The starting design was a nanobody modelled against a methyltransferase family protein from Flavobacteriaceae, with all three CDR loops lying across a patch of strands and loops.

Target sequence: MTDFSKRSRQAEAMDDPGLGVQELDRVFKDLNRTNVLLAGQRITLSAVSKLLKPGYEVKYHIADMGCGDGDMLRRLAKHCRKRGIGVTLTGIDNSDAALEIARRKSKTYPEITFFKGDLLQLETFSCDILLCTLTLHHFPDDKISRILDNFSRSARQAIIIQELQRNRVAYYLFKLFSLIFIKTKIAKEDGLISIRSGFREKELEHFADQLSEWQHTIRWQWLFRYLWVIQAKAPRIYD

Starting nanobody: DVQLQASGGGSVQAGGSLRLSCVASQNGFLKYLSGWYRQVPGSQRERVALILNGFPSYAGSVEGRFTISRDNAKNSIYLQMNNLKPEDSAVYYCRAWHPESYWGQGTQVTVSS

Predicted structure:
Amino acid sequence: MTDFSKRSRQAEAMDDPGLGVQELDRVFKDLNRTNVLLAGQRITLSAVSKLLKPGYEVKYHIADMGCGDGDMLRRLAKHCRKRGIGVTLTGIDNSDAALEIARRKSKTYPEITFFKGDLLQLETFSCDILLCTLTLHHFPDDKISRILDNFSRSARQAIIIQELQRNRVAYYLFKLFSLIFIKTKIAKEDGLISIRSGFREKELEHFADQLSEWQHTIRWQWLFRYLWVIQAKAPRIYD
Amino acid sequence: DVQLQASGGGSVQAGGSLRLSCVASQNGFLKYLSGWYRQVPGSQRERVALILNGFPSYAGSVEGRFTISRDNAKNSIYLQMNNLKPEDSAVYYCRAWHPESYWGQGTQVTVSS
């Protein structure tokens, strides 16, 4: 019987540096389809949209930490184009293969630029809104605290985190879902690993307490996800 | 207000090298996104290279030939352009966000065959 009392530290197969670009692209296709069917990107997009003012006089820098093949950034770019919102979009990922795919898929999006970066070694930078979707669960708790501290010194307005709930029901529902809708073995197995590496609400609240100078909203979302919005109490300006 | 001063342009034969420099008037720029764009008359400005706090990103047409770098002590970014081709001829602009976007004045690069 699978143990859900603590976060799993089992490695995901998609993180194997030996995985070729073509196979990783198939895995991303499965993941992106899964997120569409489960409305995952819509949750983050909606949260970001609430922070953006229409008009090209206000321009936002939005960074996506752990951007994968850039799907979230492309969706955000389309959304901002429709609404006349000026954005500069940056994606950061540690996988050379993922970034190759992201750059290829994003050729028609001049507002998006991709950078290789390791979240554990990343120096602070400046952006208005920082996104981190389905990425933190790859790290142990002590590393997550360090990453969040870096995020808090980098984002001016908000940090938006979407993560998986560690939940037995979610695990077995995903297992059934994957039999029907997921084509790659890697995406099936890694999806189960990700849920076991996911979070409970009290764990996220504990991390939030480490950033007590920020305002935190942690909400359970339909289909066993958490949306964690971290907002500055006053706009921050870097020197 | 932030002022960006670009320099280092000039004329060079194909295969040659040039180094562009851009100095920002305010400290603290090194935490922000910055880099280089170029423009051929009648076209939109196109991205050449950007740097985010030490991490570079390049347009495909210049990767392997151009190198962007940053010097914190001089509050400057640089573009080392090697193996220049006639299609690299353009006005080059530096750009930085603090947090709004600022443009430097252009510097002409001309590559003759």

Every structure and outcome here reflects a computed picture of the interface, and none was measured at the bench. Numbering is sequential along each chain, not by an antibody scheme, and all replacements are in the binder.

Binder Leu33 in CDR1 and Leu50, Leu52, Phe55 and Ser57 in CDR2 gathered around target Phe115. Binder Lys31 made a backbone hydrogen bond with target Ser126, while Trp97 and Pro99 in CDR3 met target Thr88 and Arg156, respectively.

The mutant p.Tyr32Asn + p.Leu33His + p.Leu50Gln was strongly disfavored by the calculation. Tyr32 had rested against target Ser126 and Tyr238, and both leucines against target Phe115. The mutant could not be placed reliably, so its contacts were unknown. Polar side chains probably suited that aromatic ring poorly, although no replacement was tested alone. The starting design was retained.

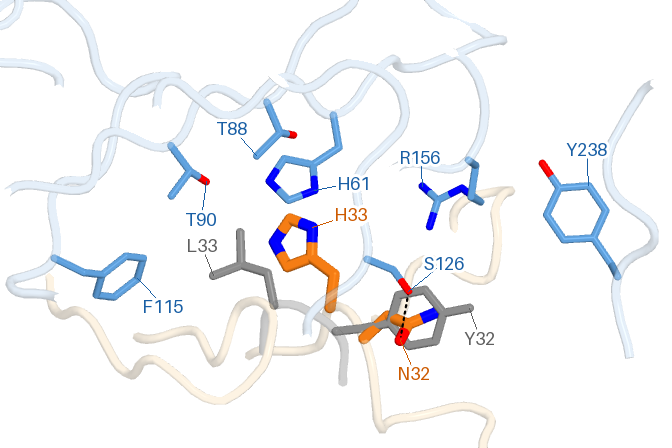
The replacements p.Tyr32Asn + p.Leu33His, old side chains gray and new ones orange, with target residues including Phe115, Ser126 and Tyr238 in blue. Only one of the repeated predictions is pictured each time, with dashes for its possible hydrogen bonds; the discussion ignores those that don't recur across predictions.

With p.Tyr32Asp + p.Trp97Phe, computed binding went up, making this the best design so far. Asp32 gave up contact with target Tyr238 but gained a hydrogen bond to target His61 and a salt bridge to target Arg156. Phe97 stayed against target Thr88 without tryptophan's hydrogen bond, and binder His98 gained a hydrogen bond to target Arg156. The new polar pairings plausibly outweighed the losses.

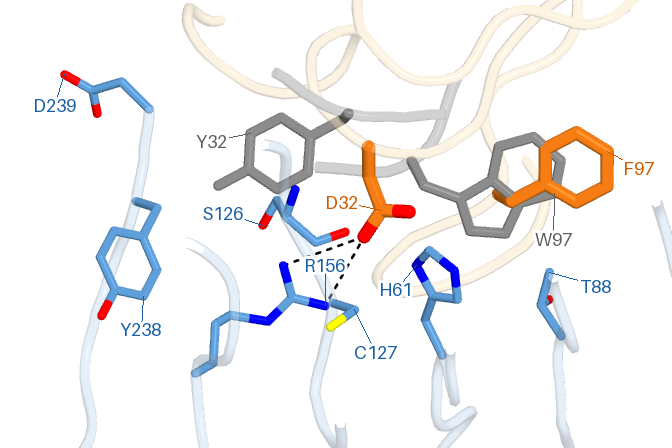
The replacements p.Tyr32Asp + p.Trp97Phe near target His61, Thr88, Ser126 and Arg156.

Adding p.Gly54Arg was expected to help, and it was kept. This CDR2 glycine had made no consistent contact, whereas arginine lay along target Glu123 and formed a salt bridge with it. Reaching that acidic loop residue was the likely benefit, although a few contacts also shifted elsewhere.

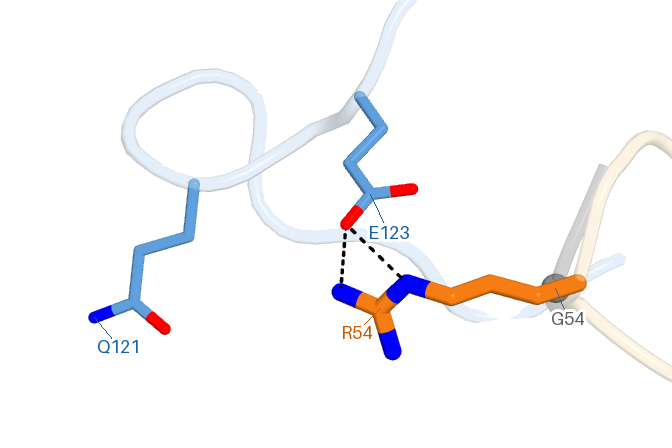
The replacement p.Gly54Arg beside target Gln121 and Glu123.

The calculation favored p.Asn53Ser + p.Pro99Arg, and both were carried forward. Asn53 had hydrogen-bonded to target Glu123 and the Thr124 backbone; serine bonded to the target's Glu123 backbone and touched its Phe125. Pro99 had only grazed target Lys59, but Arg99 formed a backbone hydrogen bond with it, contacted target Val58 and made a salt bridge with target Asp128. Proline lacks a backbone NH, so replacing it may have eased backbone pairing, despite bringing a positive charge near target Arg156.

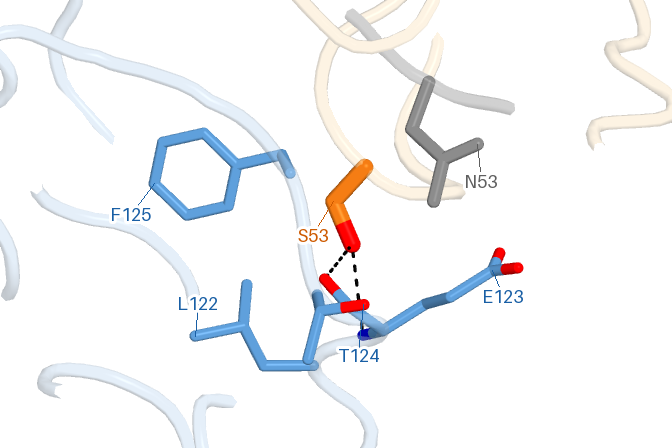
The replacement p.Asn53Ser with target Glu123, Thr124 and Phe125.

Computed binding went down sharply with p.His98Trp, which was dropped. The CDR3 histidine had by now only brushed target Arg156, and tryptophan made fuller contact with it. The contacts did not explain the decline.

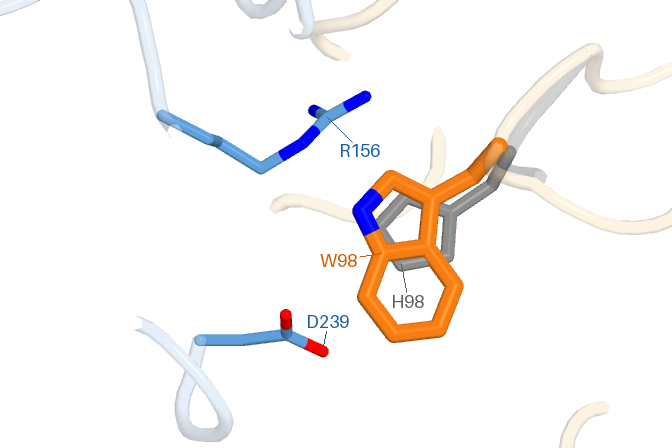
The replacement p.His98Trp near target Arg156 and Asp239.

The mutant p.Ser57Asp left computed binding essentially unchanged and was not adopted. Serine's hydrogen bond to the target's Phe114 backbone gave way to a salt bridge with Arg103 on a target helix, while contact with target Phe115 persisted. One polar interaction seemingly compensated for the other.

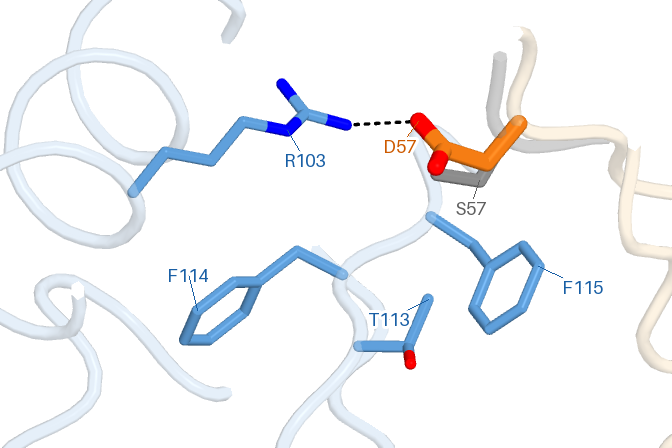
The replacement p.Ser57Asp with target Arg103, Phe114 and Phe115.

Together, p.Phe55Trp + p.Arg99Leu + p.Glu100Asp were expected to hurt, so the best design so far stood. Trp55 covered much the same surface as phenylalanine, minus target Gln121. Leu99 touched target Arg156 but lost the backbone bond to target Lys59 and the salt bridge to target Asp128. Asp100 lost a faint contact with target Glu57. The losses at position 99 seemed the likeliest cause, though this was not isolated.

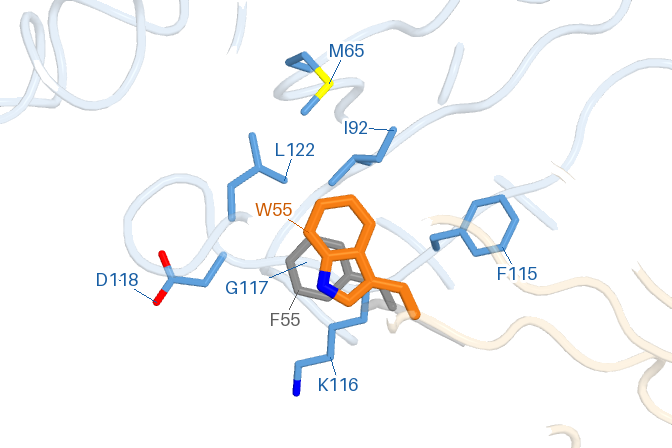
The replacement p.Phe55Trp among target Ile92, Phe115, Lys116 and Leu122.

On its own, p.Leu33Phe was heavily disfavored by the calculation and was discarded. Leucine had sat against target Thr90 and Phe115; phenylalanine also reached target Thr88 and Thr113, while binder Asp32 lost its hydrogen bond to target His61. The larger ring may have crowded a snug site, so that touching more residues gave a poorer fit.

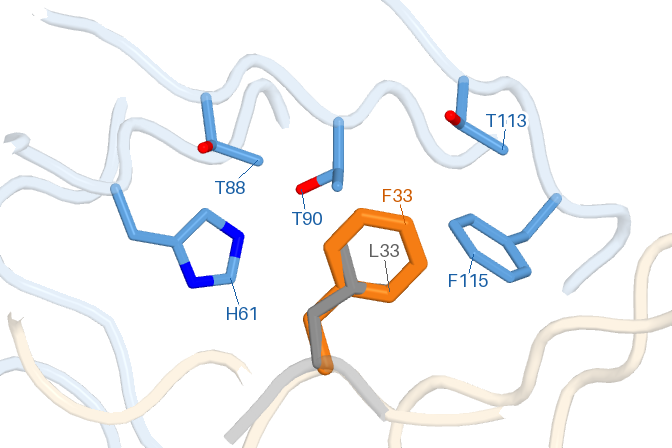
The replacement p.Leu33Phe among target Thr88, Thr90, Thr113 and Phe115.

For p.Asp32Gly + p.Leu33Trp + p.Phe55Leu, computed binding fell steeply, and none was kept. Gly32 lost all of aspartate's contacts, including the salt bridge. Trp33 touched target Thr88 instead of Thr90 and Phe115, and Leu55 held on to target Phe115 but lost Ile92 and Gln121. Excess bulk at binder position 33 would fit the preceding result, but the other replacements could have contributed.

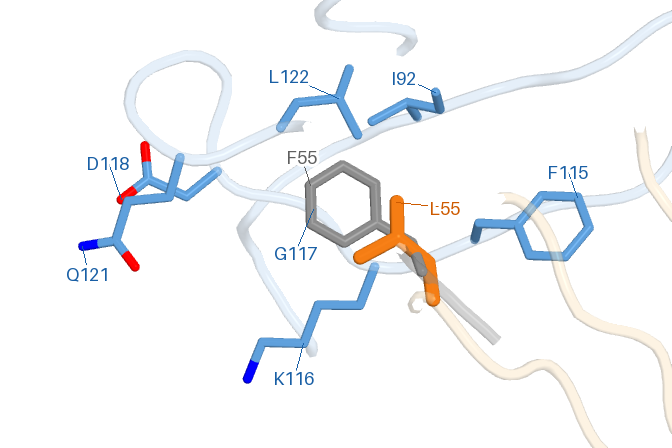
The replacement p.Phe55Leu with target Ile92, Phe115, Gln121 and Leu122.

The combination p.Asp32Glu + p.Leu52Phe + p.Pro56Ser was expected to hurt greatly and was set aside. Glu32 preserved aspartate's interactions, and position 56 remained marginal. Phe52 added target His61 to leucine's contacts, but binder Lys31 lost its hold on target Thr124 and Phe125, and binder Leu33 left target Thr90. The bigger ring may have displaced neighboring CDR1.

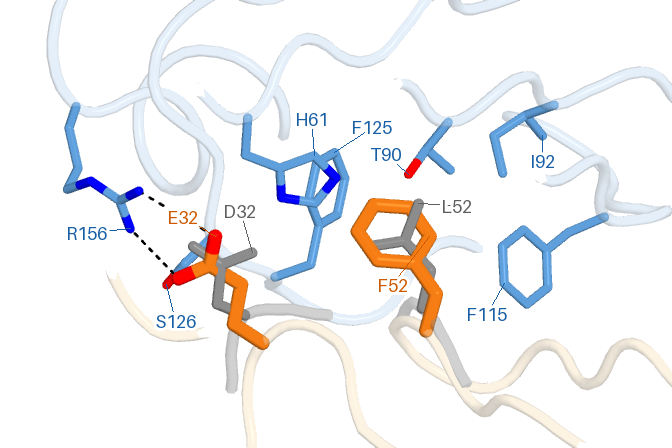
The replacements p.Leu52Phe + p.Asp32Glu near target His61, Phe115, Phe125 and Arg156.

The calculation was about neutral toward p.Ser57Trp, so serine stayed. Tryptophan lay against target Thr113 and Phe115 but gave up the hydrogen bond to the target's Phe114 backbone. As with aspartate, the trade appeared even, suggesting a tolerant position.

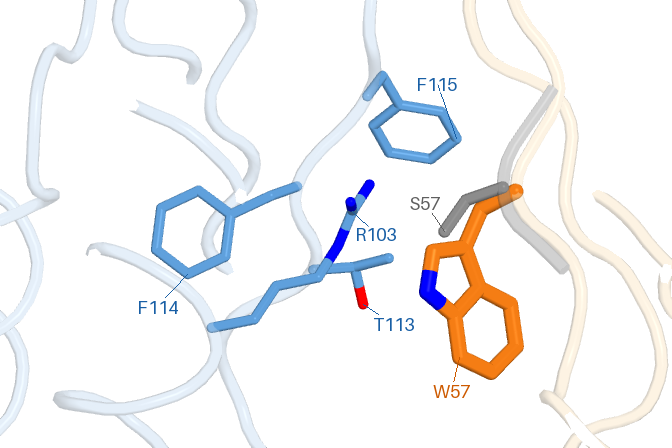
The replacement p.Ser57Trp beside target Thr113, Phe114 and Phe115.

Computed binding rose with p.Phe55Leu + p.Ser57Asp + p.His98Arg, which became the best design so far. Leu55 kept phenylalanine's contacts except target Gln121. Asp57 again traded the backbone bond for a salt bridge to target Arg103, while Arg98 sat near the like-charged target Arg156. The contacts offered no clear reason for the gain: Asp57 alone had been neutral, and Leu55 had appeared in a strongly disfavored mutant.

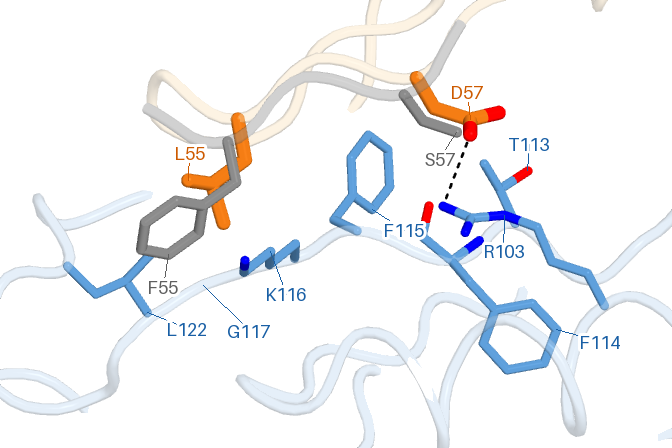
The replacements p.Phe55Leu + p.Ser57Asp with target Arg103, Thr113, Phe115 and Leu122.

Next, p.Leu30Asn + p.Glu100Arg + p.Ser101Asp was favored by the calculation, and all three were retained. Position 30 made no lasting contact before or after. Glu100 had skimmed target Glu57, whereas Arg100 hydrogen-bonded to its backbone, and Asp101 formed a salt bridge with target Lys59 where serine had lacked a partner. Better charge matching in CDR3 may have outweighed binder Asp32's loss of contact with target His61, Ser126 and Arg156.

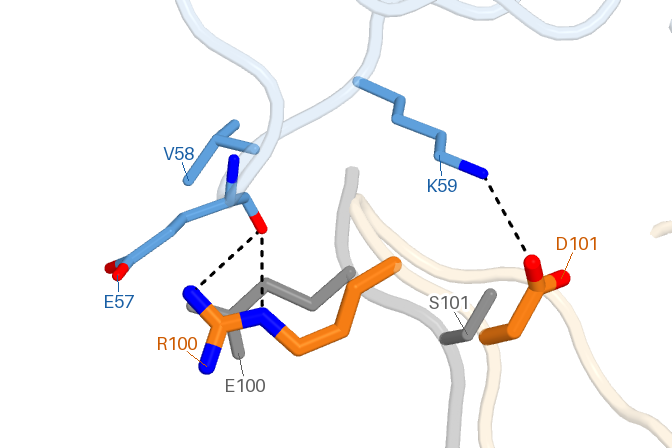
The replacements p.Glu100Arg + p.Ser101Asp along target Glu57, Val58 and Lys59.

With p.Asn27Leu + p.Leu52Lys + p.Arg100Asp, computed binding went far down, and the mutant was dropped. Previously Asn27 had grazed target Asp239, Leu52 had nestled against target Phe115 and Phe125, and Arg100 had bonded to target Glu57. No dependable arrangement emerged for the mutant. A charge amid aromatic rings, or an acid beside target Glu57, could each have been costly.

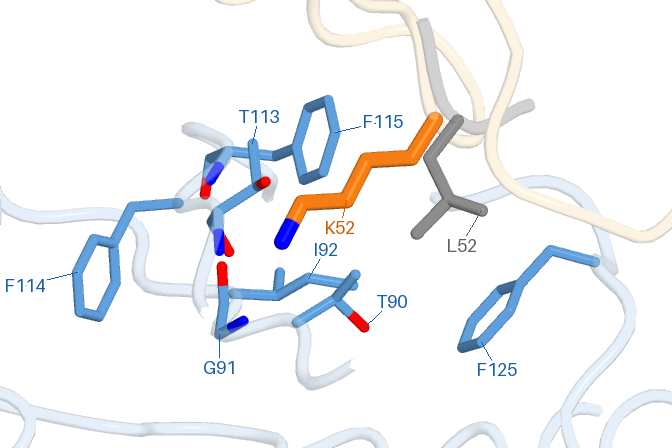
The replacement p.Leu52Lys, overlaid on the earlier design's pose, with target Ile92, Phe115 and Phe125.

The best design overall carried p.Leu30Asn + p.Tyr32Asp + p.Asn53Ser + p.Gly54Arg + p.Phe55Leu + p.Ser57Asp + p.Trp97Phe + p.His98Arg + p.Pro99Arg + p.Glu100Arg + p.Ser101Asp. The calculation favored it over the start by a wide margin, and its interface was confidently predicted.

Final nanobody: DVQLQASGGGSVQAGGSLRLSCVASQNGFNKDLSGWYRQVPGSQRERVALILSRLPDYAGSVEGRFTISRDNAKNSIYLQMNNLKPEDSAVYYCRAFRRRDYWGQGTQVTVSS

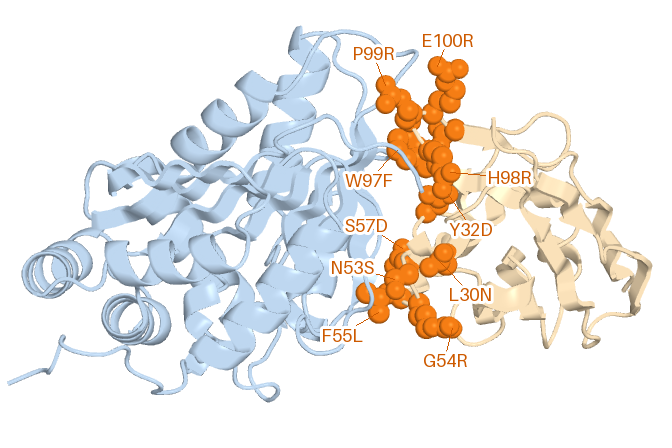
The whole final complex, target pale blue and binder pale orange, with side chains that differ from the start as orange spheres.

The predictions favored a compact hydrophobic center, with binder leucines 33, 50, 52 and 55 around target Phe115, flanked by binder Lys31 against target Phe125 and Ser126 and binder Phe97 against target Thr88. Around this they favored complementary charges: binder Arg54 for target Glu123, the only gain traced to a single replacement, and, within combined mutants, binder Arg99, Arg100 and Asp101 along target Glu57 to Lys59. Binder position 57 accepted small, acidic or aromatic side chains. The calculations argued directly against phenylalanine at binder position 33 and tryptophan at 98. Less directly, they argued against polar residues in the leucine cluster, extra bulk at 52, and giving up arginine at 99 or 100.